The feature that gives this site its character is a tryptophan on a helix, a broad aromatic face ringed by acidic residues. The target is the addiction module toxin RelE from Silvanigrellales, and the binder is an antibody Fv. Beyond the tryptophan and its acids lies a second helix whose exposed side is largely greasy, so a binder here has to satisfy negative charge and cover hydrophobic surface at once. All structures below are computed models, and how well each mutant binds is likewise a prediction read from its modelled interface, not a measurement.

Target sequence: MDRTFIVLDGFWEDWQRLKLGDSEINSLEIELMKNPTMGDIIQGSKGVRKTRWAVGNKGKSGGVRVFYLDITASKEIYLIAVISKNEKANLSKSEINILAKLVNQLKKED

Starting binder, heavy and light chains: VH: EVQLQQSGPELVKPGASVKMSCKASGYIFILFLSHWVKQKPGQGLEWIGYIEAFFDRAKYNEKFKGKATLTSDKSSSTAYMELSSLASEDSAVYYCARSSLFTGIKYWGQGTLVTVSA VL: NIMMTQSPSSLAVSAGEKVTMSCKSSQSLYHSYFKRNYLAWYQQKPGQSPKLLIYWASNRDSGVPDRFTGSGSGTDFTLTISSVQAEDLAVYYCHQRYHGTTFGGGTKLEIK

Backbone model:
């Protein structure tokens, strides 16, 4: 599946903080192109998905949680945020509401 | 249009704390990092850190850990920096700035002057 | 952490002359995935906030005159002003965003 990836500033800064680099972002993009719906939709977010994603064969590869939005009509995937599985278990209600507002703005642009 | 409006100048005594603000408009605040930069009179730019508003996560230049505290308020699209235990070397202009996606830092506030005087 | 060294610390030239200033990083700023050098140049005129001139080492920001040229790759970068004008009186800073954020010490340009 063809997709254009739009990597947000915060995503990339956290990617580097989690000691992930070029090969890891390439692998993530390949997997999302194969299956844009691999992550579960976060209820109330208007379509933001969360997926656990295993970091290669690094010893501490307990994985990360990737937050992304697939806009199928425009063939765009926004890489919004990434955290380690130990940092934050769930988004707060206010965070989910902010994601819903973002999704509405992005979909209006289609 | 993107705008960053900083709070006014501060005159403070040694040992005090100060908290300054940076109100953002013209963009979705939580999608971008808010950076803070120090500039002493006649000197260069020194990066303090950034605040990522979506997760309330700050990253600091090691030199400023314990000196600066970065926070934000999503509802008002405002970034804050608090400087503690002020001393004469803290007298400077402090800029807030928004990064652009993988480019330089294009959008800067007007600066907040902090003067530490006995 | 990436150190940024600018040279010279200051210089003075006559209007119309060509100016070249240098920025050197302690490690490569070339990002192999994005195929960009994460190096920017800023102009700061007296009493003003910094203004972005160049990003990705050689891309002029919108509205920046074409007399400003960024060049270089990896660890060695150059800002050139082909014909200096009076309004170019400023301090020029380089800045990396490859890993963390670091500014160079600045190059002060004066017009005789």
């Amino acid at each position: 599946m063809d997709r254009t990836f739009i990597v947000l500033d915060g995503f990339w800064e956290d990617w580097q903080r989690l000691k992930l680099g070029d090969s890891e972002i390439n692998s993530l993009e390949i997997e999302l192109m194969k299956n844009p719906t691999m992550g579960d939709i976060i209820q109330g977010s208007k379509g933001v998905r969360k997926t656990r994603w295993a970091v290669g064969n690094k010893g501490k590869s307990g994985g990360v949680r990737v937050f992304y939005l697939d806009i199928t009509a425009s063939k765009e995937i926004y890489l919004i945020a990434v955290i380690s599985k130990n940092e934050k278990a769930n988004l707060s209600k206010s965070e989910i509401n902010i994601l819903a507002k973002l999704v509405n703005q992005l979909k209006k642009e289609d | 249009e993107v705008q960053l409006q900083q709070s006014g100048p501060e005159l403070v005594k040694p040992g005090a704390s100060v908290k300054m603000s940076c109100k953002a408009s013209g963009y979705i605040f939580i999608l971008f990092l808010s950076h803070w930069v120090k500039q002493k009179p006649g000197q260069g730019l020194e990066w303090i850190g950034y605040i990522e508003a979506f997760f309330d996560r700050a990253k600091y230049n090691e030199k400023f850990k314990g000196k600066a505290t970065l926070t934000s308020d999503k509802s008002s699209s405002t970034a804050y920096m608090e400087l503690s235990s002020l001393a004469s070397e803290d007298s400077a202009v402090y800029y807030c700035a928004r990064s652009s996606l993988f480019t330089g830092i294009k959008y800067w506030g007007q600066g907040t002057l902090v003067t530490v005087s006995a | 952490n990436i150190m940024m060294t600018q040279s010279p610390s200051s210089l003075a030239v006559s209007a119309g002359e060509k100016v070249t200033m240098s920025c050197k990083s302690s490690q490569s700023l070339y990002h192999s995935y994005f195929k960009r050098n994460y190096l920017a140049w800023y102009q700061q005129k007296p009493g003003q906030s910094p203004k972005l001139l160049i990003y990705w080492a050689s891309n002029r920001d919108s509205g920046v005159p074409d007399r400003f040229t960024g060049s270089g790759s990896g660890t060695d970068f150059t800002l050139t002003i082909s014909s200096v004008q009076a309004e170019d009186l400023a301090v020029y800073y380089c800045h990396q965003r490859y890993h963390g954020t670091t500014f160079g010490g600045g190059t002060k340009l004066e017009i005789k």

Residues are numbered sequentially along each chain. The tryptophan is W12, with D9, E13 and D14 close by; the greasy helix contributes I98, L99 and L102. Each mutant is compared with the reference, the best design so far, which at first is the starting binder.

### Light R97S

R97 sits in CDR-L3, where its positive charge forms a salt bridge with target E13. The mutation puts a short, neutral serine there. In our computational screen, light R97S is predicted to leave binding unchanged, so the reference stays. S97 makes no lasting contact with the target, and the backbone hydrogen bond from light Y33 to D22 disappears as well. The salt bridge probably contributes little in this context.

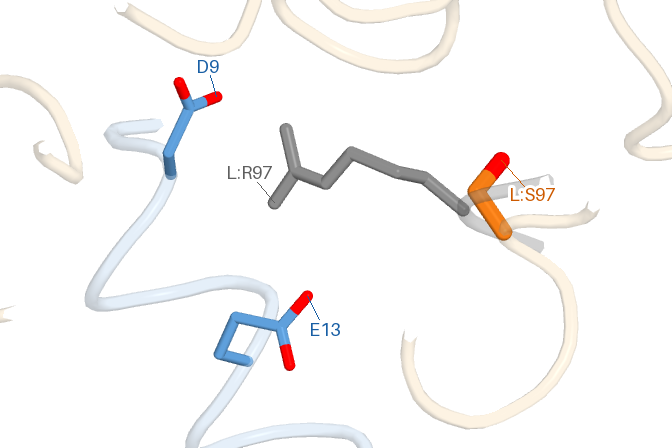
Close-up of light R97S near target D9 and E13, with the old side chain in gray, the new one in orange and the target's residues in blue. Dashes in these pictures mark polar contacts in a single prediction; only those that persist from model to model count as bonds in the text.

### Heavy S99V + F102Q

Both positions are in CDR-H3. S99 hydrogen-bonds to D9, while F102 lies against V7 and W12 and also hydrogen-bonds to D9 through its backbone. Predicted binding by the S99V + F102Q variant resembles that of the reference, which is kept. V99 only grazes D9, and Q102 retains the backbone hydrogen bond but not the hydrophobic contacts. The contacts alone don't explain why these losses cost so little.

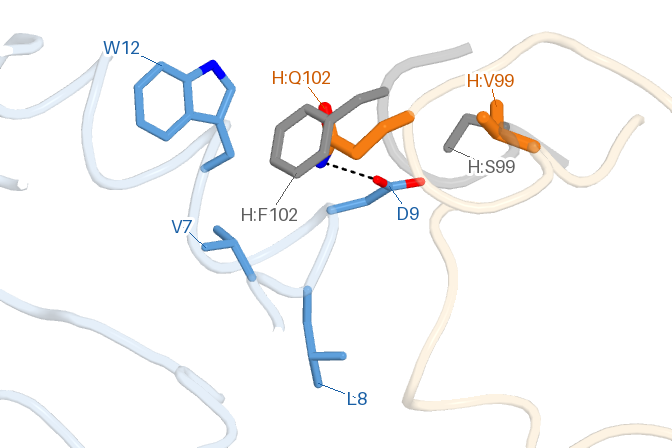
Close-up of heavy S99V and F102Q, with target V7, L8, D9 and W12.

### Light R97I

This mutation returns to R97 and its salt bridge with E13, now placing a greasy, branched isoleucine there. The consequence of light R97I for predicted complex formation is no real difference, and the reference stands. I97 finds no lasting partner on the target. Elsewhere, heavy L101 gains a backbone hydrogen bond to D9 and light H99 a hydrogen bond to Q16, while those from heavy S99 to D9 and from the light Y33 backbone to D22 are lost. As with serine, losing the charge appears tolerable.

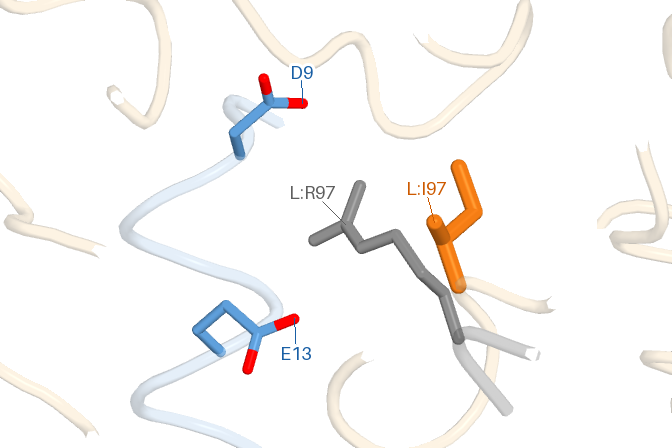
Close-up of light R97I, with target D9 and E13.

### Heavy F32N

F32 is in CDR-H1 and has no lasting contact with the target, so this mutation swaps a large aromatic for a small polar side chain just off the interface. If you make F32N in this binder, predicted binding goes up, and the mutant becomes the new reference. N32 doesn't touch the target either. Heavy K74 gains a salt bridge with E95, while heavy F102 leaves V7 and light Y33 loses its contacts with D22. Any benefit is therefore probably indirect, and the contacts don't settle its cause.

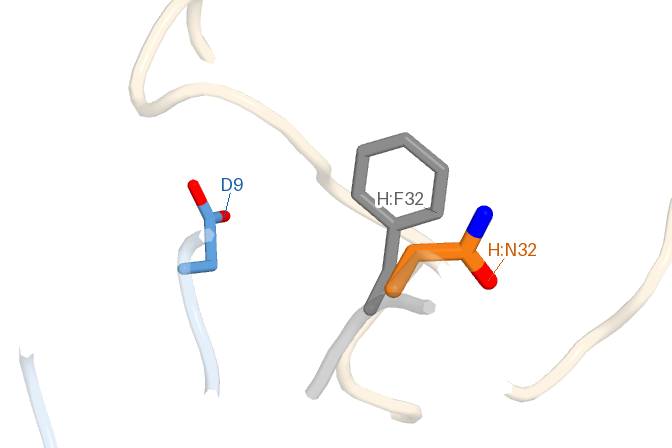
Close-up of heavy F32N, with target D9.

### Heavy R57D + light F34Y

R57, in CDR-H2, forms salt bridges with D14 and E87, though it also lies near the like-charged R17. Light F34, in CDR-L1, rests against V7 and W12. In our computational screen, R57D + F34Y is predicted to weaken binding by a large margin, and neither mutation is carried forward. D57 has only slight contact with R17. Y34 reaches F5, V7, I25 and E29, with a hydrogen bond to E29, but the whole modelled pose shifts. Placing a negative charge near D14 and E87 is a likely problem, although the pair can't be separated.

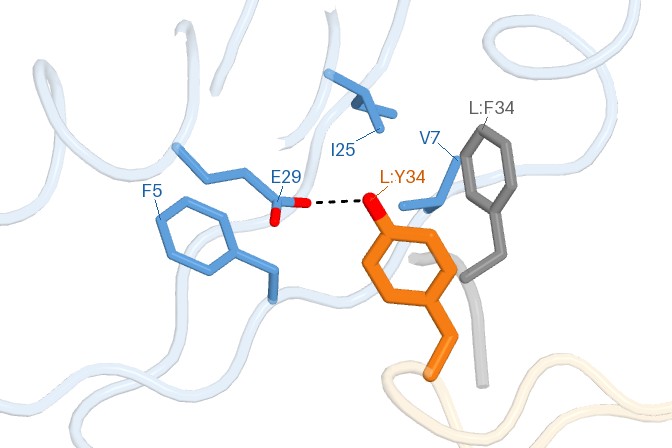
Close-up of light F34Y, the old binder laid onto the new pose, with target F5, V7, I25 and E29.

### Heavy F54I + F102Y

F54, in CDR-H2, covers L91, E95, I98 and L99. F102 contacts D9 and W12 and keeps its backbone hydrogen bond to D9. Predicted binding by the F54I + F102Y variant trails that of the reference, which remains in place. I54 holds on to E95 and L99 only, and Y102 turns to I6 and L8, giving up W12. The smaller isoleucine probably covers less of the greasy helix, but the share of each mutation is unknown.

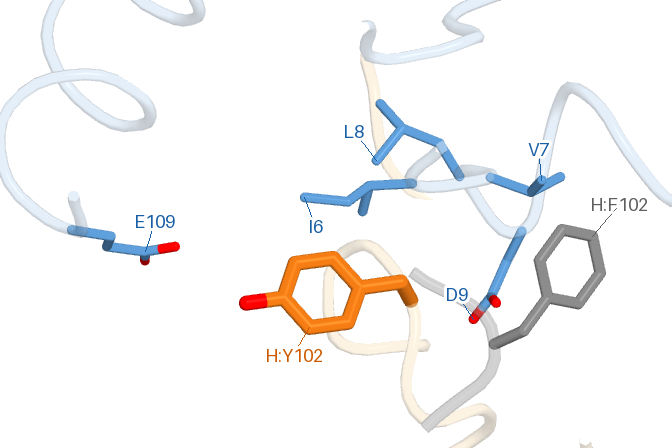
Close-up of heavy F102Y, the old binder laid onto the new pose, with target I6, V7, L8, D9 and E109.

### Heavy I28L + S99N

I28, in CDR-H1, has no lasting target contact in this reference, and S99 has only a light one with D9. The consequence of I28L + S99N for predicted complex formation is no real difference, so the reference doesn't change. L28 remains without a partner. N99 hydrogen-bonds to D9 and lies against it, and heavy L101 and F102 reach Q105 and Y78. Why these additions bring no predicted gain isn't clear from the contacts.

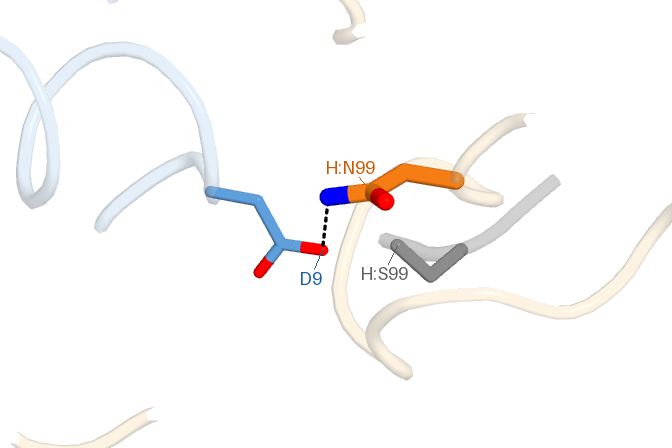
Close-up of heavy S99N, with target D9.

### Heavy Y50R + F55Y

Both residues belong to CDR-H2. Y50 lies against E13 and hydrogen-bonds to it; F55 covers A81, I83 and K88. If you make Y50R + F55Y in this binder, predicted binding goes down sharply, and the reference is retained. The model gives no reliable placement for either new side chain, so there are no contacts to interpret. An arginine might look attractive beside E13, but charge complementarity doesn't rescue this pair.

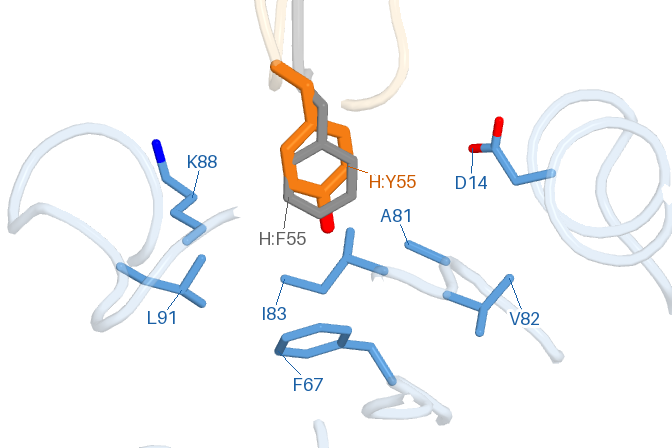
Close-up of heavy F55Y, with target D14, F67, A81, V82, I83, K88 and L91.

### Heavy R57D + F102N

R57 again starts with its salt bridges to D14 and E87, and F102 with its contacts to D9 and W12. In our computational screen, R57D + F102N is predicted to weaken binding by a large margin; the reference holds. Neither D57 nor N102 is placed reliably. The charge reversal at 57 is a plausible cause, since it sets an acid near two target acids, but this mutant doesn't isolate it.

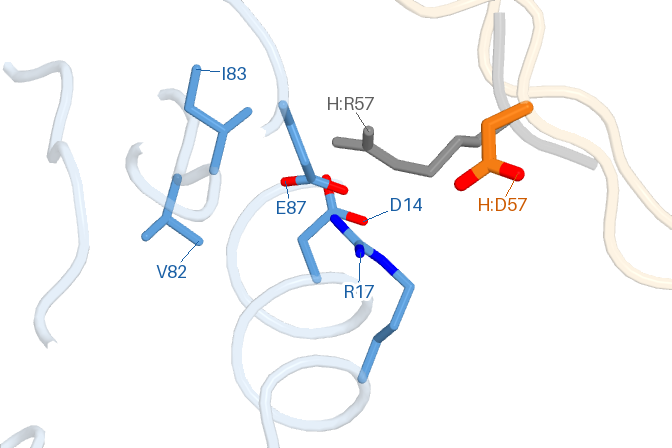
Close-up of heavy R57D, the variant laid onto the earlier design's pose, with target D14, R17, V82, I83 and E87.

### Heavy E52W

E52 sits in CDR-H2 with its negative charge close to that of D14. The mutation replaces it with a large, neutral aromatic. Predicted binding by the E52W variant surpasses that of the reference, and E52W is carried forward. W52 lies against G10, D14 and A81, and heavy S100 gains a backbone-to-backbone hydrogen bond with D9, while F54 leaves L91. The likely reason is that a charge repulsion gives way to aromatic contact.

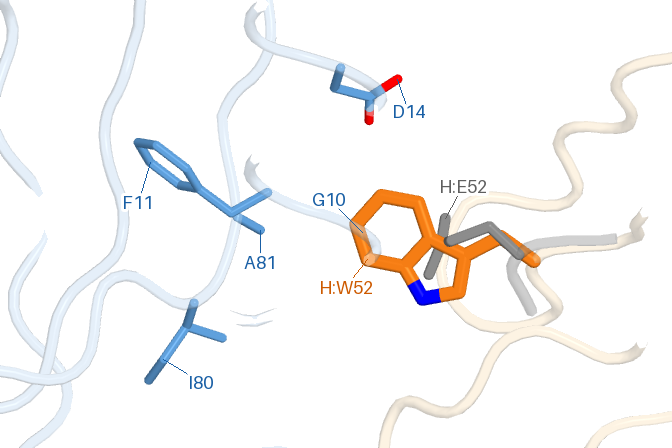
Close-up of heavy E52W, with target G10, F11, D14, I80 and A81.

### Heavy I30Y + Y50I

I30, in CDR-H1, contacts L102 and Q105 and hydrogen-bonds to Q105 through its backbone. Y50 still lies against E13 with a hydrogen bond. The consequence of I30Y + Y50I for predicted complex formation is a large loss, and the reference is unchanged. Y30 reaches I98, K101 and Q105 and keeps the backbone bond. I50 still touches E13 but cannot hydrogen-bond through its hydrocarbon side chain. That loss may matter, though new light-chain contacts with E13, W12 and Q16 don't offset the predicted damage.

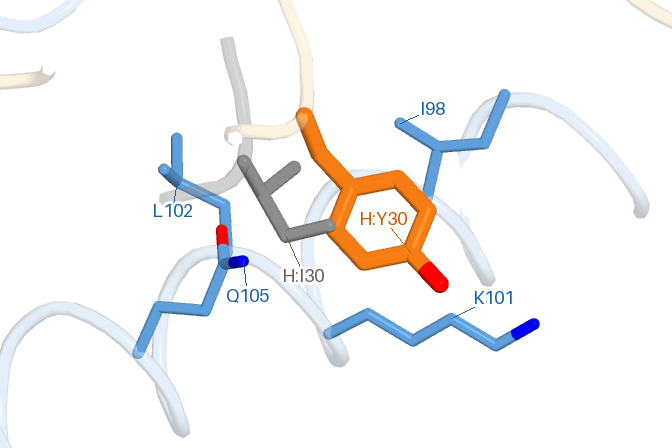
Close-up of heavy I30Y, with target I98, K101, L102 and Q105.

### Heavy Y50N + F54M

Y50 has the same two interactions with E13, and F54 now covers E95, I98 and L99. If you make Y50N + F54M in this binder, predicted binding goes down sharply, and the reference stays. N50 keeps the hydrogen bond to E13 but not the broader contact. M54 retains I98 and L99 and adds a backbone hydrogen bond to K88. Both mutations remove an aromatic ring, which probably hurts, but their effects can't be divided.

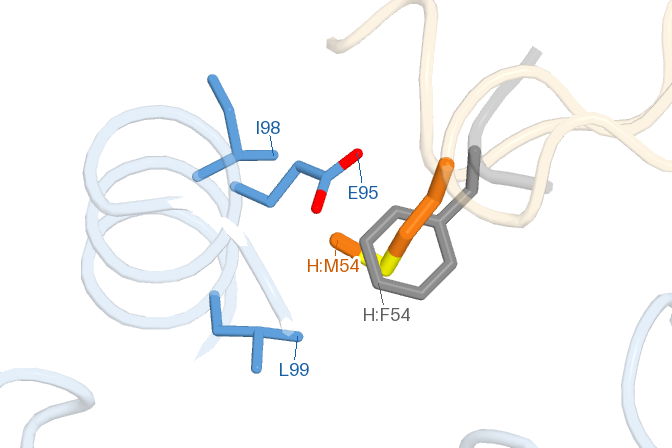
Close-up of heavy F54M, with target E95, I98 and L99.

### Heavy L33N

L33, in CDR-H1, lies against D9. This single mutation swaps its greasy side chain for a polar one. In our computational screen, L33N is predicted to weaken binding by a large margin, and the reference remains. N33 makes only glancing contact with D9 and E13, and the backbone link between S100 and D9 is lost. The position probably needs hydrophobic bulk.

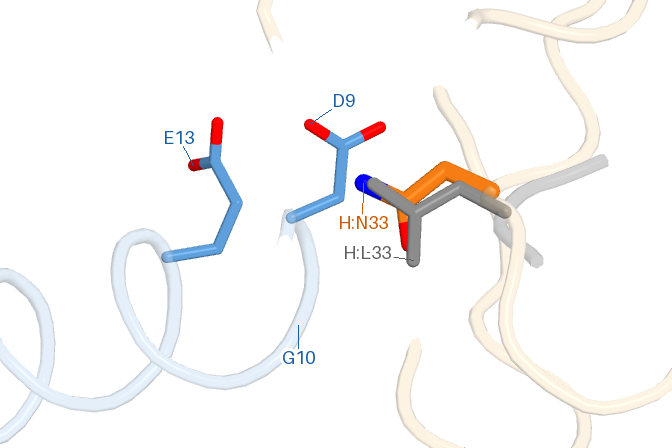
Close-up of heavy L33N, with target D9, G10 and E13.

### Heavy F55L + light Y33H

F55 contacts A81 and I83. Light Y33, in CDR-L1, lies against I25, N26 and E29 and hydrogen-bonds to E29. Predicted binding by the F55L + Y33H variant surpasses that of the reference, so both mutations are carried forward. L55 touches its surroundings only lightly. H33 keeps the earlier contacts and adds a hydrogen bond to N26, while light F34 reaches I25. Heavy Y50 loses its hydrogen bond to E13. The extra polar contact at light 33 may help, but the pair isn't separated.

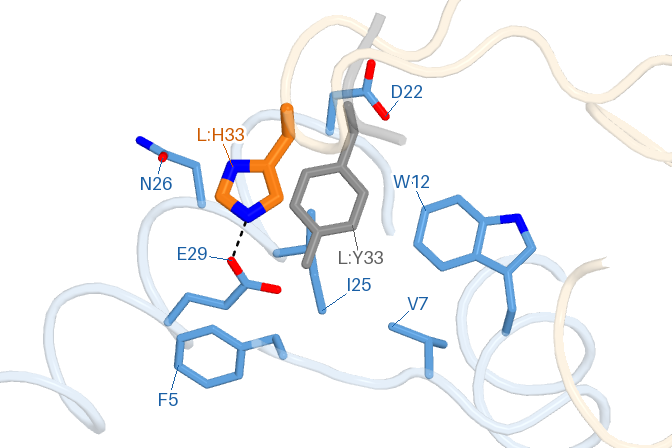
Close-up of light Y33H, with target F5, V7, W12, D22, I25, N26 and E29.

### Heavy T103H

T103, in CDR-H3, is at the edge of the interface, with slight contact to D9. The consequence of T103H for predicted complex formation is no real difference, and the reference stands. H103 has the same slight contact, which fits a peripheral position where a larger ring finds nothing new to hold.

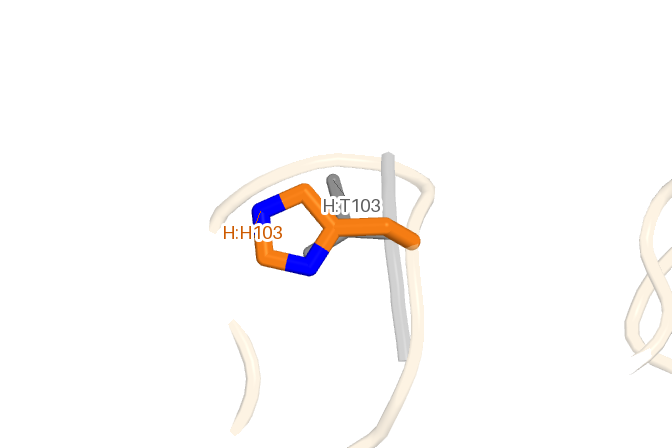
Close-up of heavy T103H, with no target residue close enough to be drawn.

### Heavy L33N + S99V

L33 lies against D9, and S99 hydrogen-bonds to it. If you make L33N + S99V in this binder, predicted binding goes down sharply, so the reference is kept. N33 does hydrogen-bond to D9 this time, and V99 lies against the same residue, but I28 loses its backbone hydrogen bond to Q105 and F29 its contact with L102. A polar contact at 33 doesn't seem to replace leucine's hydrophobic character, in line with L33N alone.

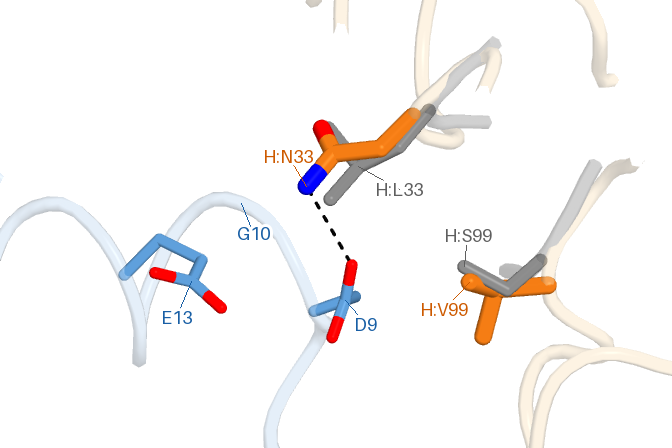
Close-up of heavy L33N and S99V, with target D9, G10 and E13.

### Heavy F102W

F102 lies against W12 and hydrogen-bonds to D9 through its backbone. The mutation exchanges one aromatic for a larger one. In our computational screen, F102W is predicted to leave binding unchanged, and the reference stays. W102 keeps W12 but loses the backbone bond to D9. Preserved aromatic contact may balance that loss.

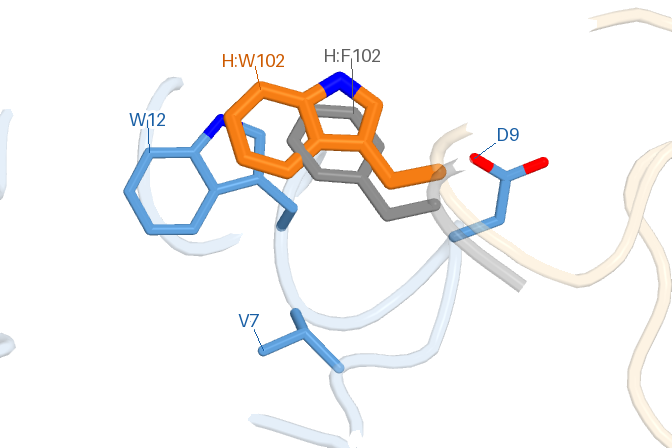
Close-up of heavy F102W, with target V7, D9 and W12.

### Heavy F102E

The same F102, with the same contacts to W12 and D9, is now replaced by an acid. Predicted binding by the F102E variant resembles that of the reference, which is again kept. E102 has no lasting target contact; heavy L101 gains V7, and light F34 loses I25. The side chain at 102 therefore seems to carry little of the predicted binding, even though it lies near W12.

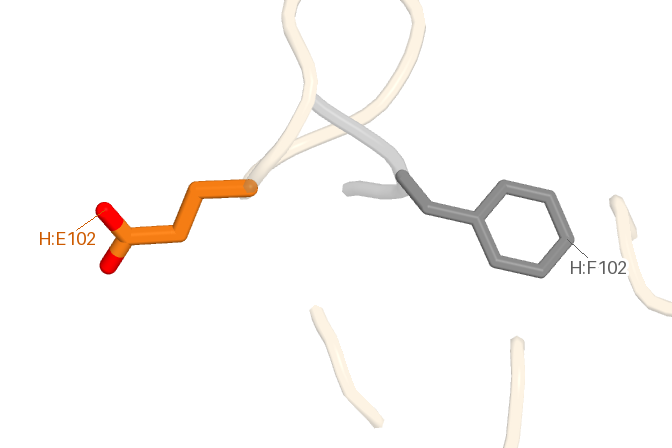
Close-up of heavy F102E, the old binder laid onto the new pose, with no target residue close enough to be drawn.

### The final design

The best design overall is the last reference, carrying heavy F32N, E52W and F55L with light Y33H. Its predicted binding is far better than that of the starting binder, and its modelled interface is confident.

Final binder, heavy and light chains: VH: EVQLQQSGPELVKPGASVKMSCKASGYIFILNLSHWVKQKPGQGLEWIGYIWAFLDRAKYNEKFKGKATLTSDKSSSTAYMELSSLASEDSAVYYCARSSLFTGIKYWGQGTLVTVSA VL: NIMMTQSPSSLAVSAGEKVTMSCKSSQSLYHSHFKRNYLAWYQQKPGQSPKLLIYWASNRDSGVPDRFTGSGSGTDFTLTISSVQAEDLAVYYCHQRYHGTTFGGGTKLEIK

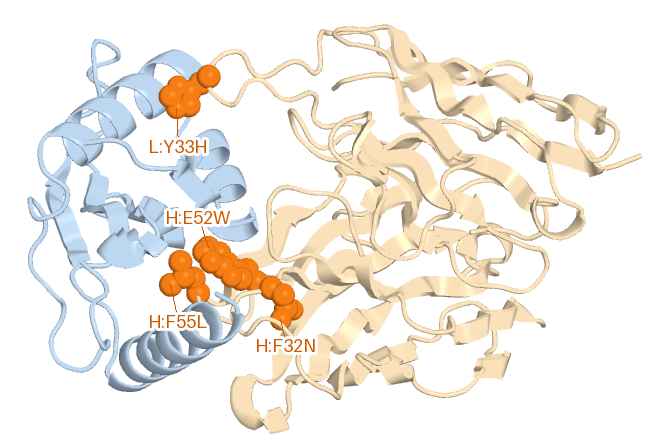
The whole final complex, target in pale blue and binder in pale orange, with the side chains that differ from the start as orange spheres.

### What this target wants from a binder

The predictions favor a hydrophobic heavy-chain core set among well-placed polar contacts. Leucine at heavy 33, against D9, has the clearest support: asparagine fails there alone and again in a pair, even when it hydrogen-bonds to D9. Tryptophan at heavy 52 is also supported by a single mutation, giving aromatic contact with G10 and A81 in place of an acid near D14.

Other preferences are less certain. Tyrosine at heavy 50 is worth keeping, since arginine, isoleucine and asparagine all appear in large predicted losses, though always with a second mutation. Its hydrogen bond to E13 isn't the whole story, because the final design lacks it. A large aromatic at heavy 54 suits the greasy patch of E95, I98 and L99; isoleucine and methionine appear only in weaker pairs. A positive charge at heavy 57 suits D14 and E87, and both pairs that put an acid there fare much worse.

On the light chain, polar side chains at 31 to 33 suit D22, N26 and E29, with histidine at 33 part of a favorable pair, while F34 adds greasy contact with V7, W12 and I25.

Some positions are forgiving. Heavy 102 tolerates tryptophan and glutamate alone, and glutamine alongside S99V. Light R97 could be replaced without predicted cost in the starting binder, but wasn't retested in the final one, where it bridges D9 and E13. Heavy F32N shows that a residue off the interface can still matter. The main things to avoid are added negative charge facing the target's acids, polar substitution at heavy 33, and judging a mutation by its new contacts alone.